# Mutating a minibinder against an AMP-binding protein

The target is an AMP-binding protein from Amycolatopsis sp. FDAARGOS 1241, possibly a single domain of it.

Target sequence: MTTLNTVPELFESIVARCGATPAVVDARSTLEYGDLNTTVNRLARRLIAEGVGPDSIVAVAVPKSNDLIVTMLAVLKAGGAYLPLDPAYPAERLSFMLSETRPALLVRTSTVDIFQMSLARVWRAAQPAG

Starting binder sequence: NRAFRAELERELLRMRERMIEELRRQGGRLLAVFYQLYRFIPDVLFLSDEPEDEDEIRFSQAFLRFAEALVDEFIERVRRQ

Modelled complex:
Amino acid sequence: MTTLNTVPELFESIVARCGATPAVVDARSTLEYGDLNTTVNRLARRLIAEGVGPDSIVAVAVPKSNDLIVTMLAVLKAGGAYLPLDPAYPAERLSFMLSETRPALLVRTSTVDIFQMSLARVWRAAQPAG
Amino acid sequence: NRAFRAELERELLRMRERMIEELRRQGGRLLAVFYQLYRFIPDVLFLSDEPEDEDEIRFSQAFLRFAEALVDEFIERVRRQ
Repeated sequence: MTTLNTVPELFESIVARCGATPAVVDARSTLEYGDLNTTVNRLARRLIAEGVGPDSIVAVAVPKSNDLIVTMLAVLKAGGAYLPLDPAYPAERLSFMLSETRPALLVRTSTVDIFQMSLARVWRAAQPAG
Repeated sequence: NRAFRAELERELLRMRERMIEELRRQGGRLLAVFYQLYRFIPDVLFLSDEPEDEDEIRFSQAFLRFAEALVDEFIERVRRQ
């Protein structure tokens, strides 16, 4: 018996029925459910390759946009836990939160281009210079 | 701006109340997904402490529809259990 226990599983059920329906809209784009799911799956596979799993905290400092939704769903699909951070917080506040939570990855910009995921290694850049 | 933020808060409360009512009827079998959804929606809507600009309002309005679709799917799953 299959147990559906995650938000991504609810999302995938909608994708199966309504793939061509607009799902999310921001200033840059409208993503239909199918395209959103494809983008989410690609990012989730990258996060898994980076080591994300059930014990992983992934800090997400992405502005309110379609990229935020893509990133949060991808972290959940990878089996991790997202920690949402407002990217407009002062650098000191972001650095403090990162030092306290010690996430496995930091995502600051999420696009459909998987190569931008190397920004998860900007963990050093989010540290105080001092 | 404050009127819109109050609207988001009301819509979030409505979605939560719908999910909780259905979960009570079913005896809590889908509690894990309930908790994820309960956190997911406000984590997006209230990411920023600042008032929304026009682009963020447009995004949040579309996200409310996306969130309601997830809630509807949750409720359907609860009713089948």

All structures and binding outcomes here are computed predictions, not measurements.

## Design 1: p.Val33Thr, p.Phe59Asn, p.Glu73Ala

How does the starting binder respond to threonine in helix 2 and smaller side chains in helix 3?

Result: Predicted affinity is far lower, so the start remains the incumbent. Binder Phe59 lies against target Lys64, Ser65 and Ile69, whereas asparagine meets target Val25 and Asp26, probably leaving nonpolar surface uncovered. Binder Ala73 also forfeits a salt bridge to target Arg17.

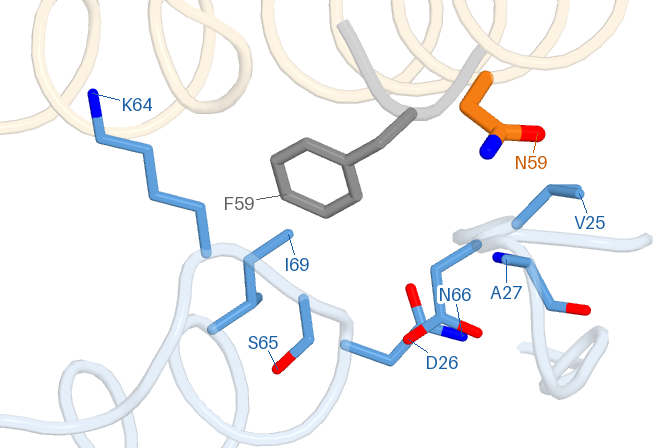
Binder p.Phe59Asn, old side chain gray and new orange, with target residues including Asp26, Lys64 and Ile69 in blue. Dashes in these pictures mark polar contacts in a single prediction; the text goes by what most predictions agree on, which may be fewer bonds.

## Design 2: p.Leu37Met, p.Asp55Asn, p.Glu73Ile

What if helix 2 gains methionine and helix 3 sheds two negative charges?

Result: The design underperforms in silico. Binder Met37 adds target Leu10, and binder Asn55 keeps target Ala27. Isoleucine cannot form a salt bridge to target Arg17, but binder Glu76 takes over, so the contacts offer no clear explanation.

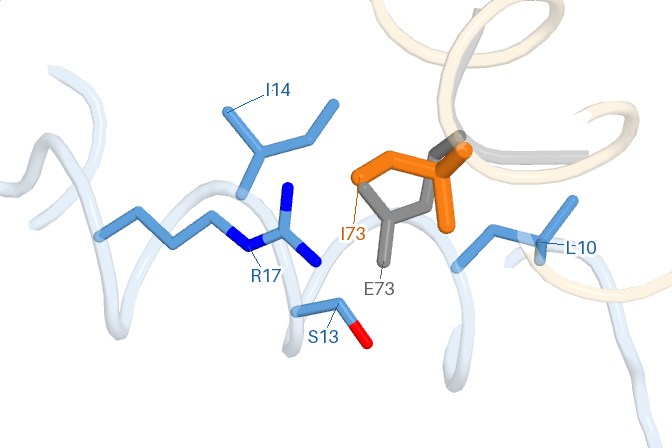
Binder p.Glu73Ile with target Leu10, Ser13, Ile14 and Arg17.

## Design 3: p.Arg16Gln, p.Phe59His, p.Glu73Ala

What do histidine and alanine in helix 3 do alongside glutamine in helix 1?

Result: They are expected to hurt. Binder position 16 has no steady target contact. Binder His59 keeps phenylalanine's partners and hydrogen-bonds to the backbone of target Ser65, but its polar ring may suit the site less well. Binder Arg77 loses its hydrogen bond to target Ser13.

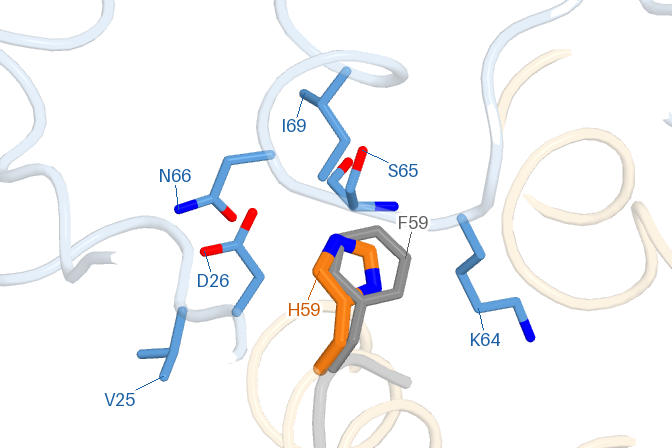
Binder p.Phe59His with target Lys64, Ser65 and Ile69.

## Design 4: p.Ala69Gln, p.Leu70Ile, p.Arg77Tyr

Does remodelling the later turns of helix 3 matter?

Result: The set is predicted to be neutral and is not kept. Binder Gln69 stays peripheral, while binder Ile70 adds target Ile14. Binder Tyr77 exchanges a hydrogen bond to target Ser13 for bonds to the target backbone at Thr2 and Leu4, perhaps an even trade.

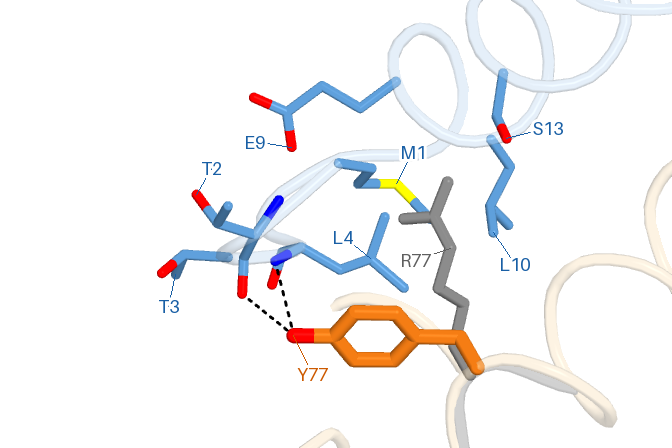
Binder p.Arg77Tyr with target Met1, Thr2, Leu4 and Ser13.

## Design 5: p.Val33Thr, p.Pro42Arg, p.Arg77Ser

What follows from threonine and arginine in helix 2, plus serine in helix 3?

Result: This design outperforms the start in silico and becomes the incumbent. Binder Thr33, similar in shape to valine, adds a hydrogen bond to the backbone of target Asn5. Binder Arg42 has no steady partner, though replacing proline may stabilize the helix. Binder Ser77 keeps target Leu4 but loses target Ser13. No mutation can take sole credit.

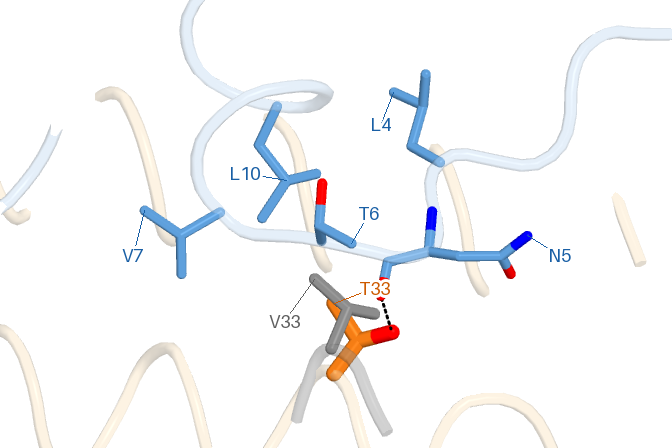
Binder p.Val33Thr with target Asn5, Thr6 and Leu10.

## Design 6: p.Leu47Lys, p.Ala62Leu, p.Phe74Met

How does a loop lysine fare with two nonpolar swaps in helix 3?

Result: Predicted affinity is about unchanged, and design 5 stays. Binder Lys47 gives up target Pro63 and Asp86 but hydrogen-bonds to the target backbone at Val62 and Leu85. Binder Leu62 and Met74 retain target Val25 and Leu10, respectively.

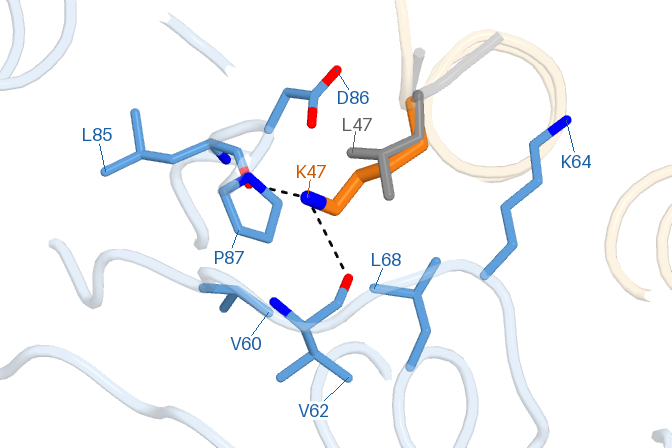
Binder p.Leu47Lys with target Val62, Lys64 and Leu85.

## Design 7: p.Phe63Gln, p.Phe74Tyr, p.Arg80Tyr

What if helix 3 takes a glutamine and two tyrosines?

Result: The combination is predicted to be deleterious. Binder Gln63 only grazes target Ile69, and binder Tyr80 loses target Met1, while binder Tyr74 keeps target Leu10. Poorer nonpolar coverage is a plausible cause.

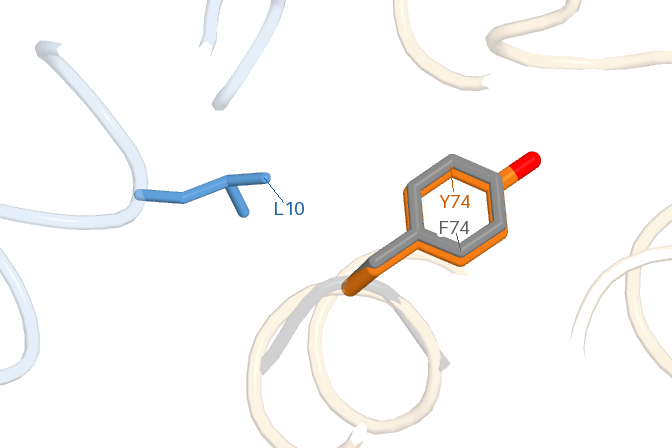
Binder p.Phe74Tyr with target Leu10.

## Design 8: p.Leu37Phe, p.Leu47Asp, p.Phe59Leu

What happens when helices 2 and 3 exchange leucine and phenylalanine, and their connecting loop gains aspartate?

Result: Predicted affinity is lower. Binder Phe37 adds target Leu10, but nearby binder Thr33 loses its hydrogen bond. Short binder Asp47 retains only target Lys64, and binder Leu59, although hydrophobic, misses target Ser65 and Ile69.

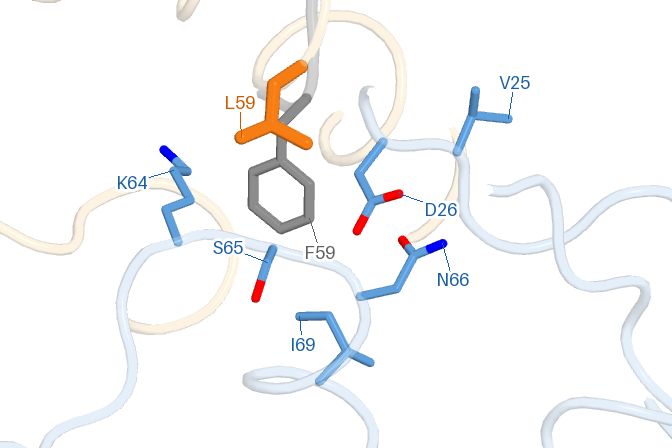
Binder p.Phe59Leu with target Lys64, Ser65 and Ile69.

## Design 9: p.Phe40Leu, p.Ala62Leu, p.Phe66Tyr

How do leucines in helices 2 and 3 combine with a hydroxyl on binder residue 66?

Result: They underperform in silico. Binder Leu62 and Tyr66 keep their partners. Binder Leu40 loses the ring's packing against target Val7, Met72, Leu73 and Tyr82, making this underfilled hydrophobic patch the likeliest explanation.

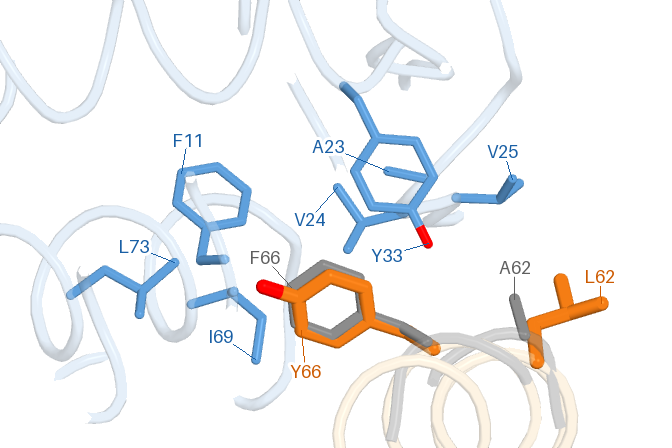
Binder p.Phe66Tyr and p.Ala62Leu with target Phe11, Val25 and Tyr33.

## Design 10: p.Asp43Asn, p.Phe63Tyr, p.Arg80Lys

Do conservative swaps in helices 2 and 3 shift the prediction?

Result: They are neutral in silico and are not kept. Binder Asn43 retains target Pro84 but not Tyr82. Binder Tyr63 still covers target Ile69, and binder Lys80 still meets target Met1, consistent with similar shapes doing similar work.

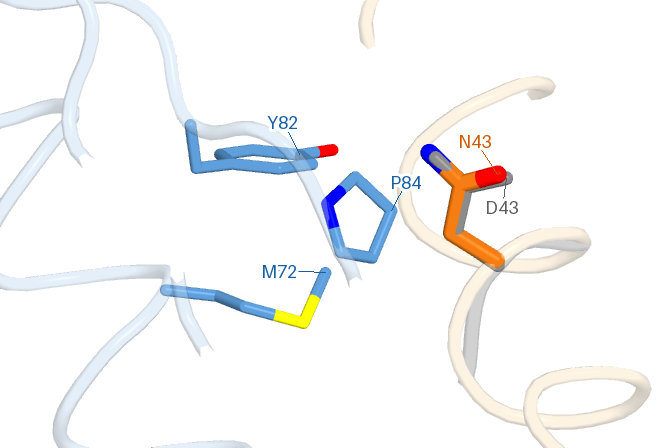
Binder p.Asp43Asn with target Met72, Tyr82 and Pro84.

## Design 11: p.Glu56Trp, p.Phe59Gln, p.Phe66Ile

What comes of redistributing the aromatic residues of helix 3?

Result: This is predicted to be strongly deleterious. Binder Trp56 leans on target Lys64, but binder Gln59 loses target Ser65 and Ile69, and binder Ile66 loses target Phe11, Ala23 and Leu36. Binder Val44 also leaves target Leu68 and Ile69, suggesting a loosened hydrophobic centre.

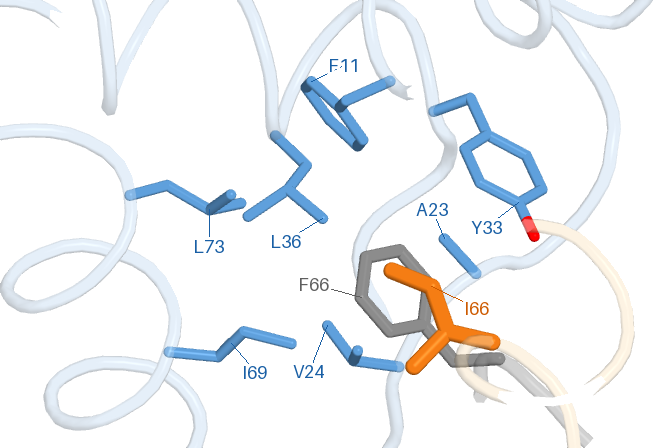
Binder p.Phe66Ile with target Phe11, Tyr33 and Ile69.

## Design 12: p.Leu47Glu, p.Glu73Ala, p.Phe74Met

What if the loop gains glutamate while helix 3 takes alanine and methionine?

Result: Little change is predicted, so design 5 stays. Binder Glu47, longer than aspartate, reaches target Pro63, Lys64 and Leu68. Binder Ala73 drops polar bonds to target Ser13 and Arg17, which appear dispensable here. Binder Met74 again keeps target Leu10.

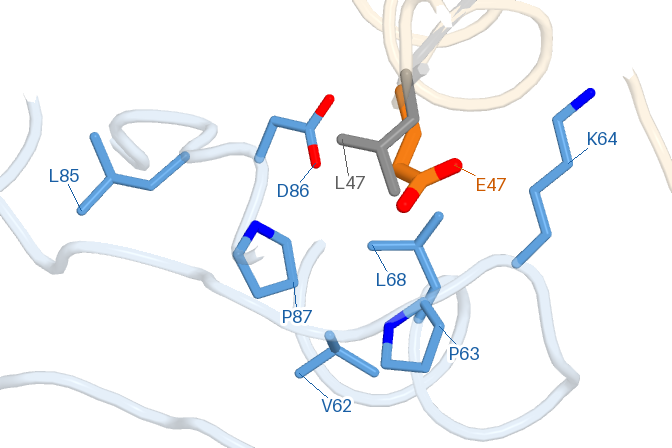
Binder p.Leu47Glu with target Pro63, Lys64 and Leu68.

## Design 13: p.Leu30Met, p.Glu52Pro, p.Phe59Arg

How do two loop mutations fare with arginine in helix 3?

Result: Together they are expected to hurt. Binder Met30 meets target Thr3. Binder Pro52 loses the salt bridge to target Lys64, though binder Glu56 supplies another. Binder Arg59 bonds to that lysine's backbone but abandons target Ser65 and Ile69, probably a poor exchange.

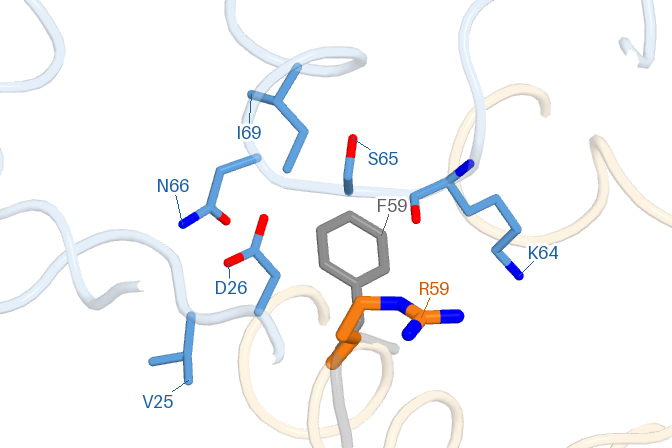
Binder p.Phe59Arg with target Asp26, Lys64 and Ile69.

## Design 14: p.Phe66Leu, p.Glu73Ala, p.Ser77Glu

What if helix 3 trades a ring for leucine and carries a glutamate one turn later?

Result: The set is predicted to be beneficial, making this design the incumbent. Binder Glu77 reaches target Thr3 and hydrogen-bonds to the backbone of target Leu4, while binder Glu76 replaces Glu73 opposite target Arg17. These gains may outweigh the reduced reach of binder Leu66, which keeps only target Phe11 and Tyr33.

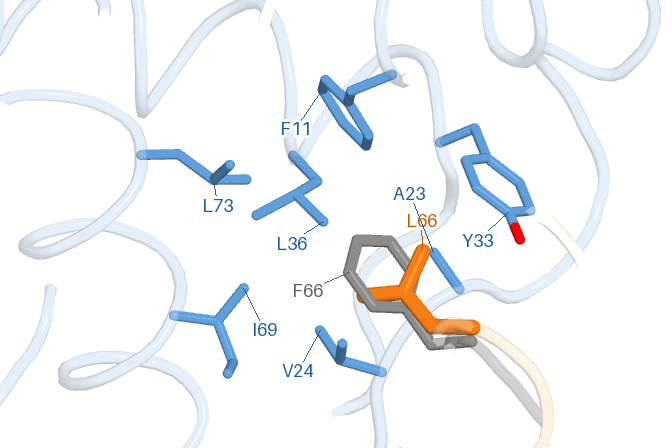
Binder p.Phe66Leu with target Phe11, Tyr33 and Ile69.

## Design 15: p.Leu8Met, p.Leu37Thr, p.Phe59Leu

What does one mutation in each helix do?

Result: Predicted affinity falls far below the incumbent's. Binder Met8 has no steady partner. Smaller, polar binder Thr37 merely brushes target Val7, and binder Leu59 again misses target Ile69. Weakening both interface helices together may explain the large drop.

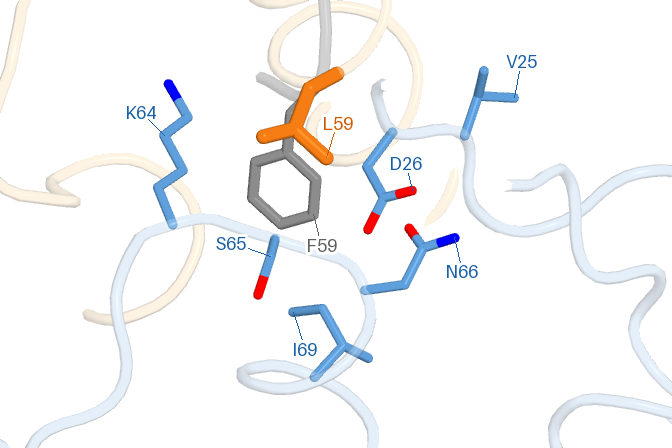
Binder p.Phe59Leu with target Asp26, Ser65 and Ile69.

## Design 16: p.Arg29Pro, p.Leu66Phe, p.Ala73Glu

What happens when two helix 3 positions revert and a loop gains proline?

Result: The design roughly ties in silico, and design 14 stays. Binder Phe66 and Glu73 recover their earlier contacts, while binder Pro29 makes no steady ones. This points to the retained binder Glu77 as the source of design 14's gain, although the proline prevents a clean comparison.

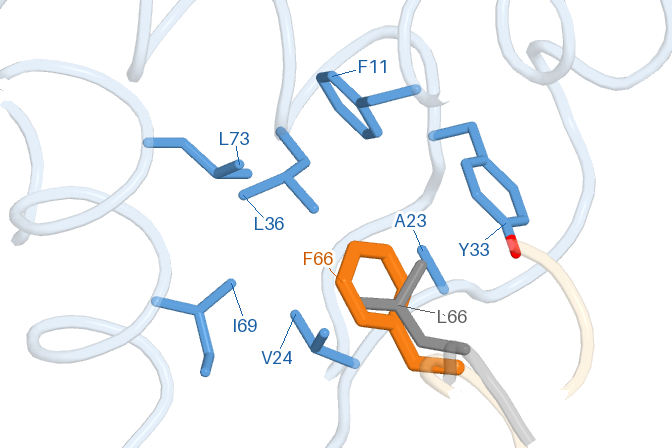
Binder p.Leu66Phe with target Phe11, Val24 and Tyr33.

## Design 17: p.Gln36Asp, p.Phe40Val, p.Arg58Phe

How do shorter side chains in helix 2 combine with a new ring in helix 3?

Result: They underperform in silico. Binder Asp36 loses target Thr6, Leu76 and the hydrogen bond to the target's Val7 backbone. Binder Val40 retains only target Tyr82. Binder Phe58 gains target Val25 and Asp26, apparently too little to compensate.

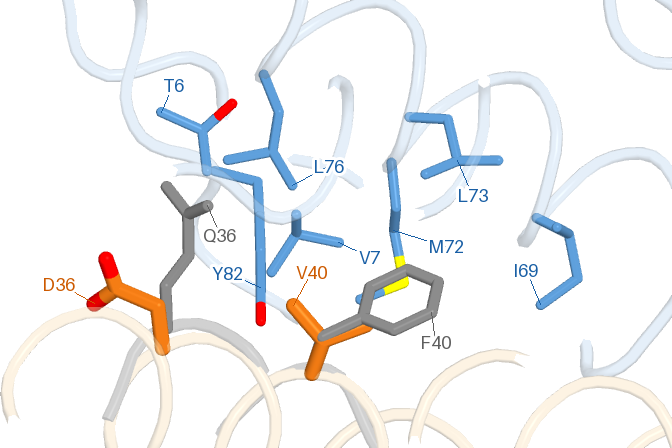
Binder p.Phe40Val and p.Gln36Asp with target Val7, Met72, Leu76 and Tyr82.

## The best design

Design 14 is best, with predicted affinity far above the start's. It carries p.Val33Thr, p.Pro42Arg, p.Phe66Leu, p.Glu73Ala and p.Arg77Glu.

Final binder sequence: NRAFRAELERELLRMRERMIEELRRQGGRLLATFYQLYRFIRDVLFLSDEPEDEDEIRFSQAFLRLAEALVDAFIEEVRRQ

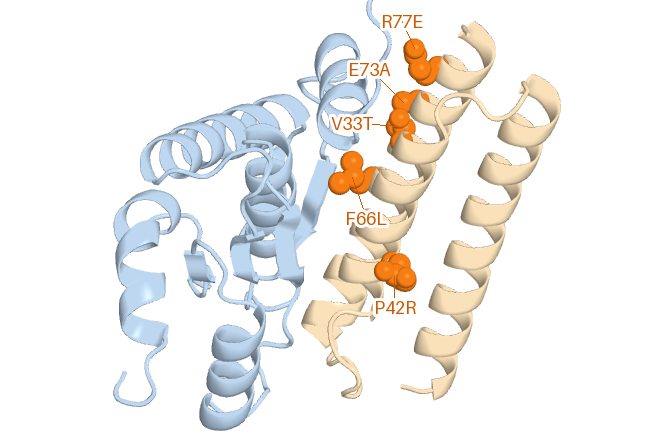
The final complex, target pale blue and binder pale orange, with side chains that differ from the start as orange spheres.

## What this target wants

The predictions favor a hydrophobic centre: binder Phe40 against target Val7, Met72, Leu73 and Tyr82, and binder Phe59 against target Lys64, Ser65 and Ile69. Binder Leu37, Val44 and an aromatic residue at 63 support it. Around that centre, they favor polar side chains that bond to the target's N-terminal backbone, namely binder Thr33, Gln36 and Glu77.

Other binder positions appear flexible: 47 accepts leucine, lysine or glutamate, 66 leucine or phenylalanine, 73 alanine or glutamate, and 74 phenylalanine or methionine.

The predictions argue against replacing binder Leu37, Phe40 or Phe59, since every design that does so underperforms, even with hydrophobic substitutes. Because the mutations come in groups, each positional preference remains an inference.